# Tuning an antibody Fv against a MarR family regulator

The target is a MarR family transcriptional regulator from Lactobacillaceae.

Target sequence: MSTTNTCSKLFKAVLTDRLKDVGVTYNTWISLYFINSHDIISQNNLAKLVGITGPSMVKIVQRLDDEGLIYQQQDSKDHRKKLISLTEDGIKKYNEILSIVIEYQKTMTKGLSQKELDIVANVFDKMIRNAKKALS

Starting Fv, numbered sequentially along each chain: VH: EVQLVQSGAEVKKPGESLKISCKGSGYDSTYARIGWVRQMPGKGLEWMGDILFYNSNVYYSEKFKVQVTISADKSISTAYLQWSSLKASDTAMYYCARLRQGSSGYYDYWGQGTLVTVSS VL: DIVMTQTPLSLSVTPGQPASISCRSSQSLLQSNGRNLLHWYLQKPGQSPQLLIYEASNRYEGVPDRFSGSGSGTDFTLKISRVEAEDVGVYYCMQATFLPPTFGQGTKVEIK

Predicted starting complex, target first:
């Protein structure tokens, strides 16, 4: 329990430090990651996935929009639903940052075999499912 | 310098298949978005869908989602619009257009159009 | 889908006189960032559409300054200060604030 929490905090701290070199906050990177992986996502769902408040996500979205990195649209079937997707510049920025994240991941997993990584991934998947079920 | 060149006019019979093309030049197509717009004879413009070359993902209009297939070959900077079985009601002019990068959502360059005529 | 209503549907103009085209959306196109993603296109006879105005009021590069756009929210106007023979064709507004994007039905401009 305490080991998992320590690992999570230290991993976030290392990534945050690496992202400073390209002027990107941790939550901004995680936002770009989820927008890219979903192709189009609602602002509310993005906030949930990133694990931040709605007002905090509004600030990130405003910065990304000011930099020309995202499209913002409304769903014609649900006008309260703000939809977010990456522009061409947004995809370029995502890929630039991704190279840094890949090197970070290599550092964090140094000394681990693929078999060990597969076991860890499966263990966390099971624990995440148990936690989600307990919260519903 | 930016150009979208579409394949030539087609005369077809109902039930035949068809694939028309839109080749881009004068820009980097790697992350481009290309839309298809239909104009029925004497009618206005209808959005059919957009394709992102980066990952070949397509956003379809609900009206056209099951009627056509939009695809791309990014190695030759070409988008496609395709029917498996044409109907007479598919007779129309079809335009491709480039969605301008940035957050404005307008089409800045248009192809010359491909006239598709479907008749017995 | 967002309905875009253009008025008039047809306009006959004496050369050198002004023209005005209205575009009304069924919902406000104003985003929280203050932008209206409403665009104007001209389709000249036998040609593909060409962009004139983007984001309600910005002239696209190369568009003559006799074309101007205005409006916000639900009501938008395209004005031609002095209509020339080369301005004949069908004018379309298009909204991109909502997915899917939608066009107005078009306004045909003719010289009388």
């Amino acid at each position: 329990m305490s080991t998992t929490n320590t690992c999570s905090k230290l991993f976030k701290a290392v990534l945050t430090d690496r992202l400073k070199d390209v002027g990107v906050t941790y939550n901004t990177w995680i936002s770009l990651y989820f927008i890219n992986s979903h192709d189009i996502i609602s602002q509310n769902n993005l906030a949930k996935l990133v694990g931040i408040t709605g007002p905090s996500m509004v600030k990130i979205v405003q910065r990304l929009d000011d930099e020309g990195l995202i499209y913002q649209q409304q769903d014609s079937k649900d006008h309260r639903k703000k939809l977010i997707s990456l522009t061409e510049d947004g995809i370029k920025k995502y890929n630039e940052i991704l190279s840094i994240v890949i090197e970070y991941q290599k550092t964090m997993t140094k000394g681990l075999s693929q078999k060990e990584l597969d076991i860890v991934a499966n263990v966390f998947d099971k624990m995440i499912r148990n936690a989600k079920k307990a919260l519903s | 310098e930016v150009q979208l060149v579409q394949s030539g006019a087609e005369v077809k019979k109902p039930g035949e298949s068809l694939k028309i093309s839109c080749k881009g030049s004068g820009y980097d197509s790697t992350y481009a978005r290309i839309g298809w717009v239909r104009q029925m004879p004497g009618k206005g413009l209808e959005w059919m869908g957009d394709i992102l070359f980066y990952n070949s993902n397509v956003y379809y209009s609900e009206k056209f989602k099951v009627q056509v297939t939009i695809s791309a070959d990014k190695s030759i900077s070409t988008a496609y619009l395709q029917w498996s079985s044409l109907k007479a009601s598919d007779t129309a002019m079809y335009y491709c257009a480039r969605l301008r990068q940035g957050s404005s959502g307008y089409y800045d360059y248009w192809g010359q159009g491909t006239l598709v005529t479907v008749s017995s | 889908d967002i309905v875009m209503t253009q008025t008039p549907l047809s306009l006959s103009v004496t050369p050198g006189q002004p023209a005005s085209i209205s575009c009304r959306s069924s919902q406000s196109l104003l985003q929280s960032n203050g932008r209206n993603l409403l665009h104007w296109y001209l389709q000249k006879p036998g040609q593909s559409p060409q962009l004139l105005i983007y984001e309600a009021s910005n002239r696209y590069e190369g568009v003559p300054d006799r074309f101007s756009g205005s409006g916000s929210g639900t009501d938008f106007t395209l004005k031609i200060s002095r209509v020339e023979a080369e301005d004949v064709g069908v004018y379309y507004c298009m909204q991109a604030t909502f997915l899917p994007p939608t066009f107005g039905q078009g306004t045909k401009v003719e010289i009388k």

All structures and binding outcomes here are computed predictions, and none has been checked by experiment.

## 1. Heavy Y59N + G102Y

This mutant ranked lower than the starting design, which remained the current lead. Heavy Tyr59 in CDR-H2 had rested against target Ile40, while heavy Gly102 in CDR-H3 had only grazed target Tyr71 and Thr87. The mutant could not be placed reliably on the target, so its contacts are unknown. Removing the ring beside Ile40 or crowding a ring into glycine's place could each have been responsible.

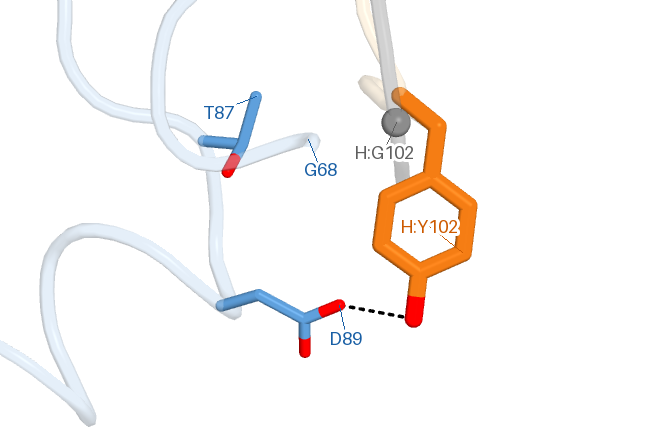
Heavy G102Y near target Gly68, Thr87 and Asp89, with the old residue in gray, the new one in orange and the target's residues in blue. Throughout, dashed lines are the polar contacts of just the one model drawn; the text goes by what most predictions agree on, which may be fewer bonds.

## 2. Heavy S29F + light L99D

Predicted binding was reduced, and neither change was kept. Heavy Ser29 in CDR-H1 had no lasting contact with the target. Light Leu99 in CDR-L3, however, had packed against target Gln73 while its backbone hydrogen-bonded to Gln74 and Ser76. No dependable model of the new complex emerged. Burying aspartate's charge in a leucine site is a plausible cost, though the added phenylalanine may also have mattered.

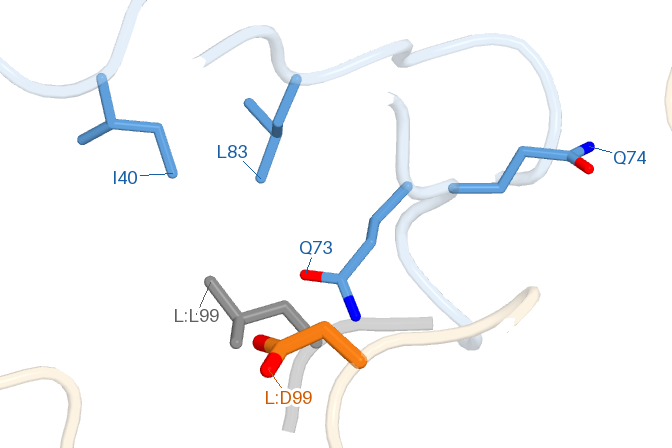
Light L99D with target Ile40, Gln73, Gln74 and Leu83.

## 3. Heavy S103N

S103N improved predicted binding and became the current lead. Serine at this CDR-H3 position had only brushed the target. Asparagine hydrogen-bonded to the backbones of target Asp65 and Ile70 and to the Asp65 side chain, and it packed against Tyr71. Its amide reaches farther than a hydroxyl and has separate donor and acceptor groups, which probably suited this polar site. Nearby, heavy Gln101 gained packing and a hydrogen bond with target Asp89, and heavy Tyr54 settled against target Asn95.

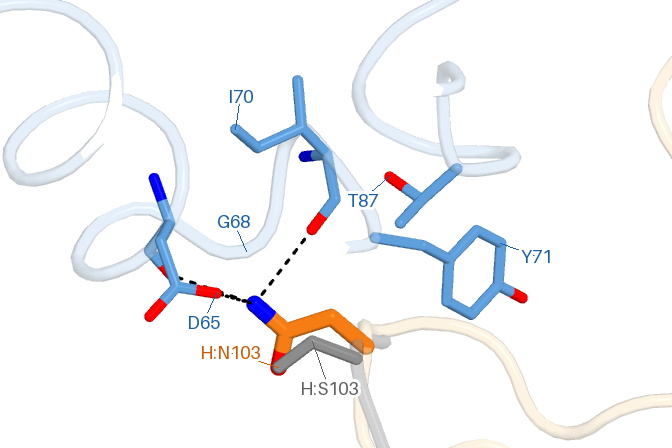
Heavy S103N among target Asp65, Gly68, Ile70, Tyr71 and Thr87.

## 4. Heavy N57Q + N103S

The pair ranked lower than the current lead. In CDR-H2, heavy Gln57 still touched target Asp39 but lacked the hydrogen bond that asparagine had made. Returning heavy 103 to serine replaced its hydrogen bonds with glancing contacts, and heavy Gln101 lost its bond to target Asp89. Both changes removed polar interactions, so either could have contributed.

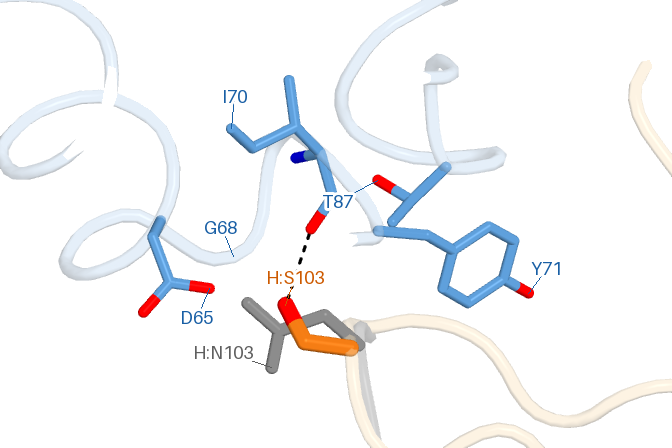
Heavy N103S beside target Asp65, Ile70 and Tyr71.

## 5. Heavy Y54K

Predicted binding was essentially unchanged, and the lead kept its tyrosine. Heavy Tyr54 in CDR-H2 had lain against Ile91 and Asn95 on a target helix, hydrogen-bonding to the latter. Lysine maintained the Ile91 contact and bonded to target Asn36 instead. Its long hydrocarbon stem and polar tip apparently made a fair substitute for the ring and hydroxyl.

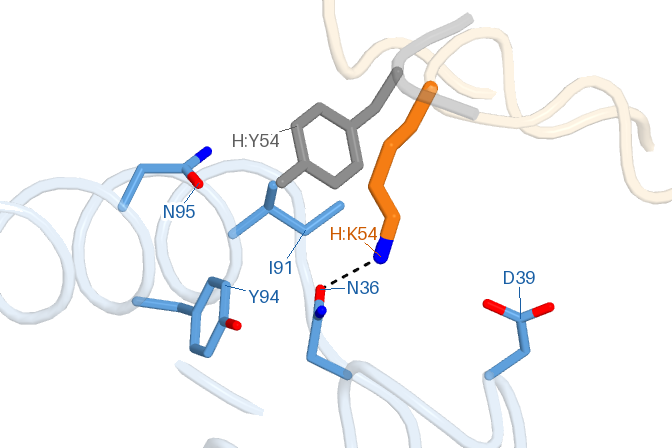
Heavy Y54K with target Asn36, Asp39, Ile91, Tyr94 and Asn95.

## 6. Heavy A32R + N103W

This mutant ranked far lower and was dropped. Heavy Ala32 in CDR-H1 had just reached target Glu88, while heavy Asn103 had tied CDR-H3 to target Asp65 and Ile70. The mutant's placement was too uncertain to read contacts from. Tryptophan cannot reproduce the amide's bonding pattern, and both replacements are much larger, so lost bonds and crowding are reasonable suspects.

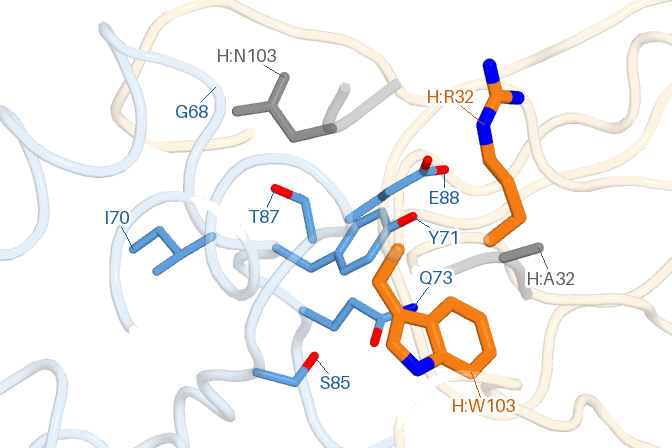
Heavy N103W and A32R laid onto the earlier design's pose, near target Gly68, Ile70, Tyr71, Thr87 and Glu88.

## 7. Heavy N103S + light L99I

Together these changes reduced predicted binding, leaving the lead as it was. Heavy Ser103 held only a hydrogen bond to the backbone of target Ile70, and heavy Gln101 switched its bond from target Asp89 to Glu88. Light Ile99 preserved the backbone bonds and the packing on target Gln73, but missed Leu83, which leucine reached in the current lead. The thinner contacts at either site could explain the decline.

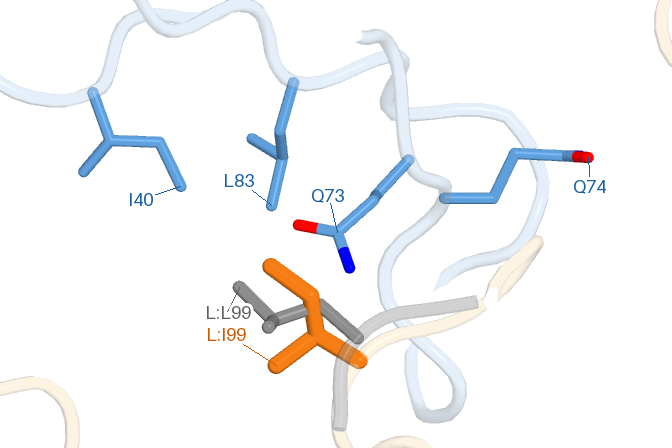
Light L99I next to target Ile40, Gln73, Gln74 and Leu83.

## 8. Light N33F

N33F left predicted binding about the same and was not adopted. Light Asn33 in CDR-L1 had hydrogen-bonded to target Asp65, whereas phenylalanine leaned on target Gln62 and Gln72. Elsewhere, light Gln27 gained a bond to target His79, light Ala96 lost its backbone bond to target Gln73, and some heavy-chain packing slipped. The gains and losses seem to have cancelled.

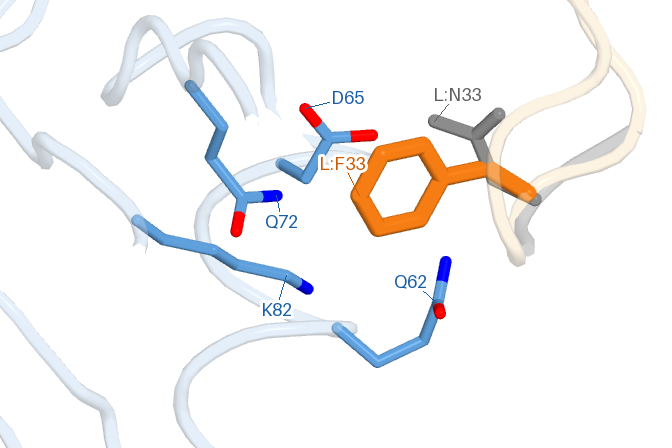
Light N33F with target Gln62, Asp65, Gln72 and Lys82.

## 9. Heavy N103G + light F98Y

The mutant ranked below the current lead. Without a side chain, heavy Gly103 made only faint contacts, and heavy Gln101 let go of target Asp89. In CDR-L3, light Tyr98 covered target Gln74, Ser76 and His79 just as phenylalanine had. That points to the missing asparagine as the likelier cause, although the changes were not tested separately.

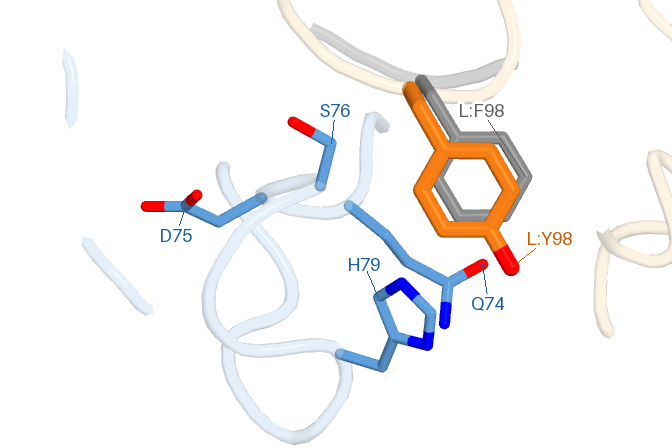
Light F98Y beside target Gln74, Asp75, Ser76 and His79.

## 10. Heavy S29A + Q101P

Predicted binding held roughly level, so the lead stayed. Heavy position 29 made no steady target contact as either serine or alanine. In CDR-H3, heavy Pro101 kept glutamine's packing against target Glu88 but gave up both the packing and the hydrogen bond with Asp89. Either those contacts were worth little, or something such as proline's stiffening of the loop made up for them.

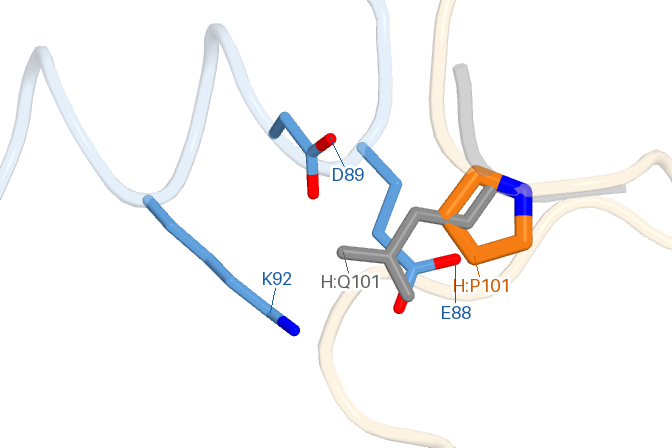
Heavy Q101P near target Glu88, Asp89 and Lys92.

## 11. Heavy Y59F + light F98R

Predicted binding was sharply reduced, and both changes were discarded. Heavy Tyr59 had packed against target Ile40, and light Phe98 against target Gln74, Ser76 and His79. The mutant gave no trustworthy bound structure. Y59F removes only a hydroxyl, while F98R exchanges an aromatic ring for a flexible, charged side chain, so chemistry casts more suspicion on the light-chain change.

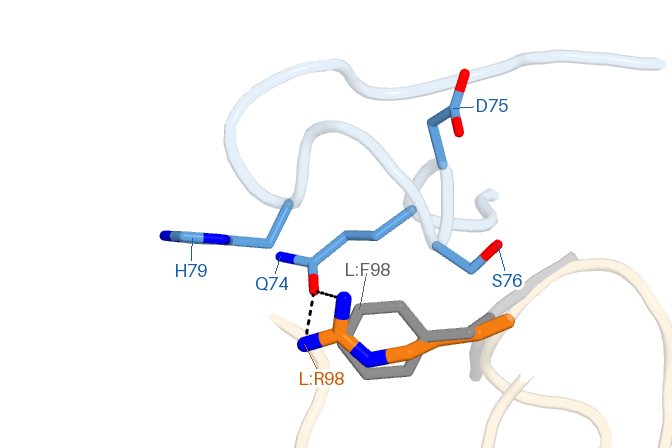
Light F98R with target Gln74, Asp75, Ser76 and His79.

## 12. Heavy A32S + Q101P

This combination ranked higher, and both changes joined Asn103 in the current lead. Heavy Ser32 grazed target Glu88 as alanine had, and heavy Pro101 again packed on Glu88 without engaging Asp89. The new contacts appeared elsewhere: heavy Asn103 met target Gly68, and light Gln27 hydrogen-bonded to target His79.

Because Q101P had made no clear difference alongside S29A, Ser32 may have helped, alone or in concert with the proline. The contacts at the changed positions do not explain the gain.

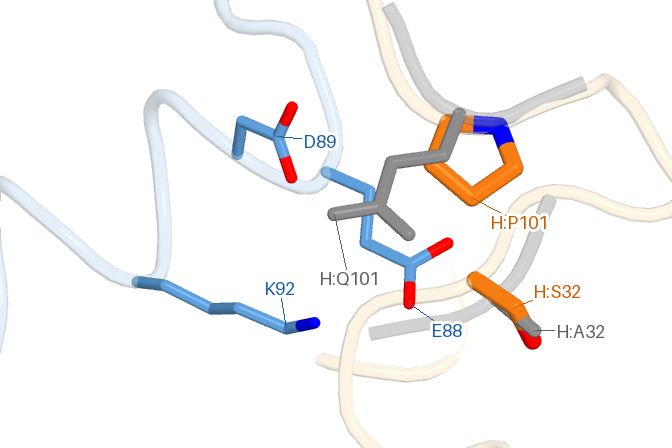
Heavy Q101P and A32S near target Glu88, Asp89 and Lys92.

## 13. Heavy P101K + light F98Q

These changes reduced predicted binding and were not carried forward. Heavy Lys101 still lay against target Glu88. Light Gln98 added a hydrogen bond to target Gln74 but no longer reached His79. Next door, light Leu99 lost its backbone-to-backbone bonds with target Gln74 and Ser76, and light Ile2 in the framework came away from Ser76. The phenylalanine ring may therefore have helped hold CDR-L3 in register, though an effect of the lysine cannot be excluded.

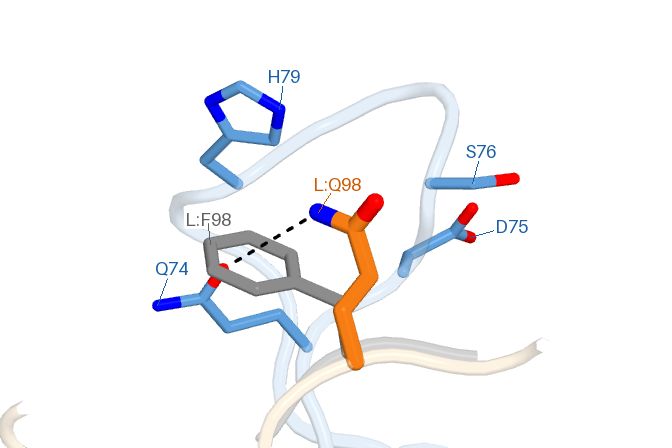
Light F98Q alongside target Gln74, Asp75, Ser76 and His79.

## 14. Light L99Q

L99Q ranked lower, so leucine stayed. Light Gln99 retained the backbone bonds to target Gln74 and Ser76, but traded leucine's packing on Gln73 and Leu83 for a hydrogen bond to Gln73. As a single change, it showed that this side chain mattered to the prediction. A polar group must shed water to enter an interface, and the new bond probably did not repay that cost and the lost packing.

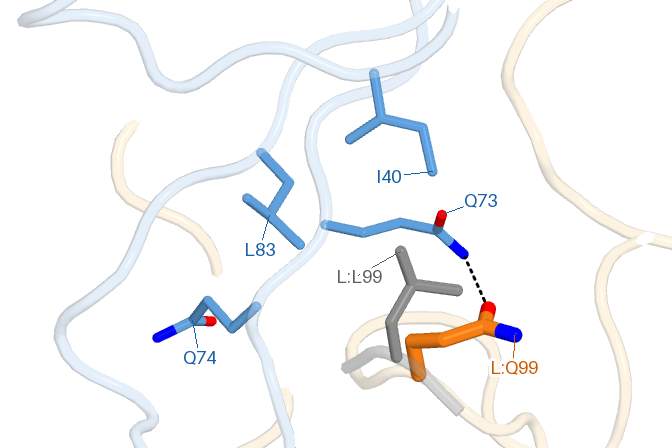
Light L99Q among target Ile40, Gln73, Gln74 and Leu83.

## 15. Heavy N103S

On its own, N103S reduced predicted binding, and the lead kept asparagine. Serine lost the hydrogen bonds to target Asp65 and Ile70 and only skimmed Gly68 and Tyr71. No other contacts were lost, which supports the idea that the value of heavy Asn103 lay in its own interactions.

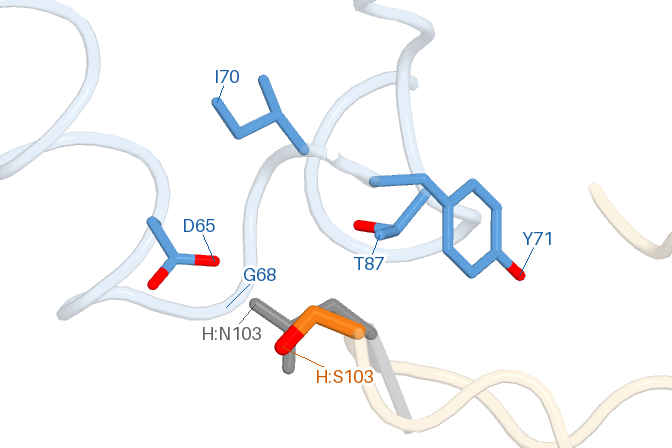
Heavy N103S with target Asp65, Gly68, Ile70, Tyr71 and Thr87.

## 16. Heavy N57F + light T97S

Predicted binding improved, making this mutant the new lead. Heavy Asn57 by now packed against target Asp39 without a hydrogen bond, and phenylalanine extended that packing to Ile40. In CDR-L3, light Ser97 made the same backbone bond to target Gln74 as threonine had. An aromatic ring meeting the nonpolar Ile40 is the more visible explanation, but neither change was tested alone.

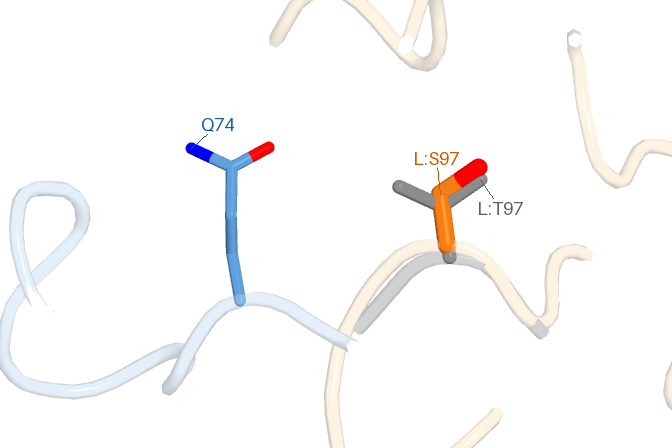
Light T97S beside target Gln74.

## The highest-ranked design

Mutant 16 was the best overall, carrying heavy A32S + N57F + Q101P + S103N and light T97S. It ranked far higher than the starting design, and its interface was predicted with moderate confidence.

Final sequence: VH: EVQLVQSGAEVKKPGESLKISCKGSGYDSTYSRIGWVRQMPGKGLEWMGDILFYNSFVYYSEKFKVQVTISADKSISTAYLQWSSLKASDTAMYYCARLRPGNSGYYDYWGQGTLVTVSS VL: DIVMTQTPLSLSVTPGQPASISCRSSQSLLQSNGRNLLHWYLQKPGQSPQLLIYEASNRYEGVPDRFSGSGSGTDFTLKISRVEAEDVGVYYCMQASFLPPTFGQGTKVEIK

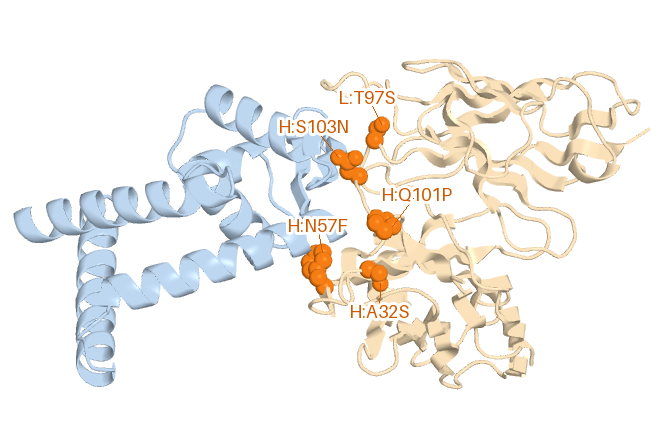
The whole final complex, with the target in pale blue, the binder in pale orange and side chains that differ from the start as orange spheres.

## What this target wants from a binder

The predictions most clearly favored asparagine at heavy 103, where a compact amide could bond to target Asp65 and Ile70 while packing on Gly68 and Tyr71. Serine ranked lower, as did paired mutants containing glycine or tryptophan.

They also favored a CDR-L3 whose backbone paired with target Gln74 and Ser76, supported by nonpolar side chains. Leucine suited light 99, reaching target Gln73 and Leu83, and an aromatic ring at light 98 kept contact with target His79.

Around these sites, the best model set heavy Phe57 and Tyr59 against target Ile40, and heavy Tyr31, Leu52 and Tyr54 against target Ile91. Light Arg35 formed a salt bridge with target Asp65, though it was never varied. Heavy Ser32 and Pro101 were favored as a pair, while heavy 54 tolerated lysine and light 33 tolerated phenylalanine.

The predictions argued against charged or amide side chains at light 98 and 99, and against bulky ones at heavy 32, 102 and 103, although most of that evidence came from paired changes. In CDR-L3, keeping the packing was favored over exchanging it for a new hydrogen bond.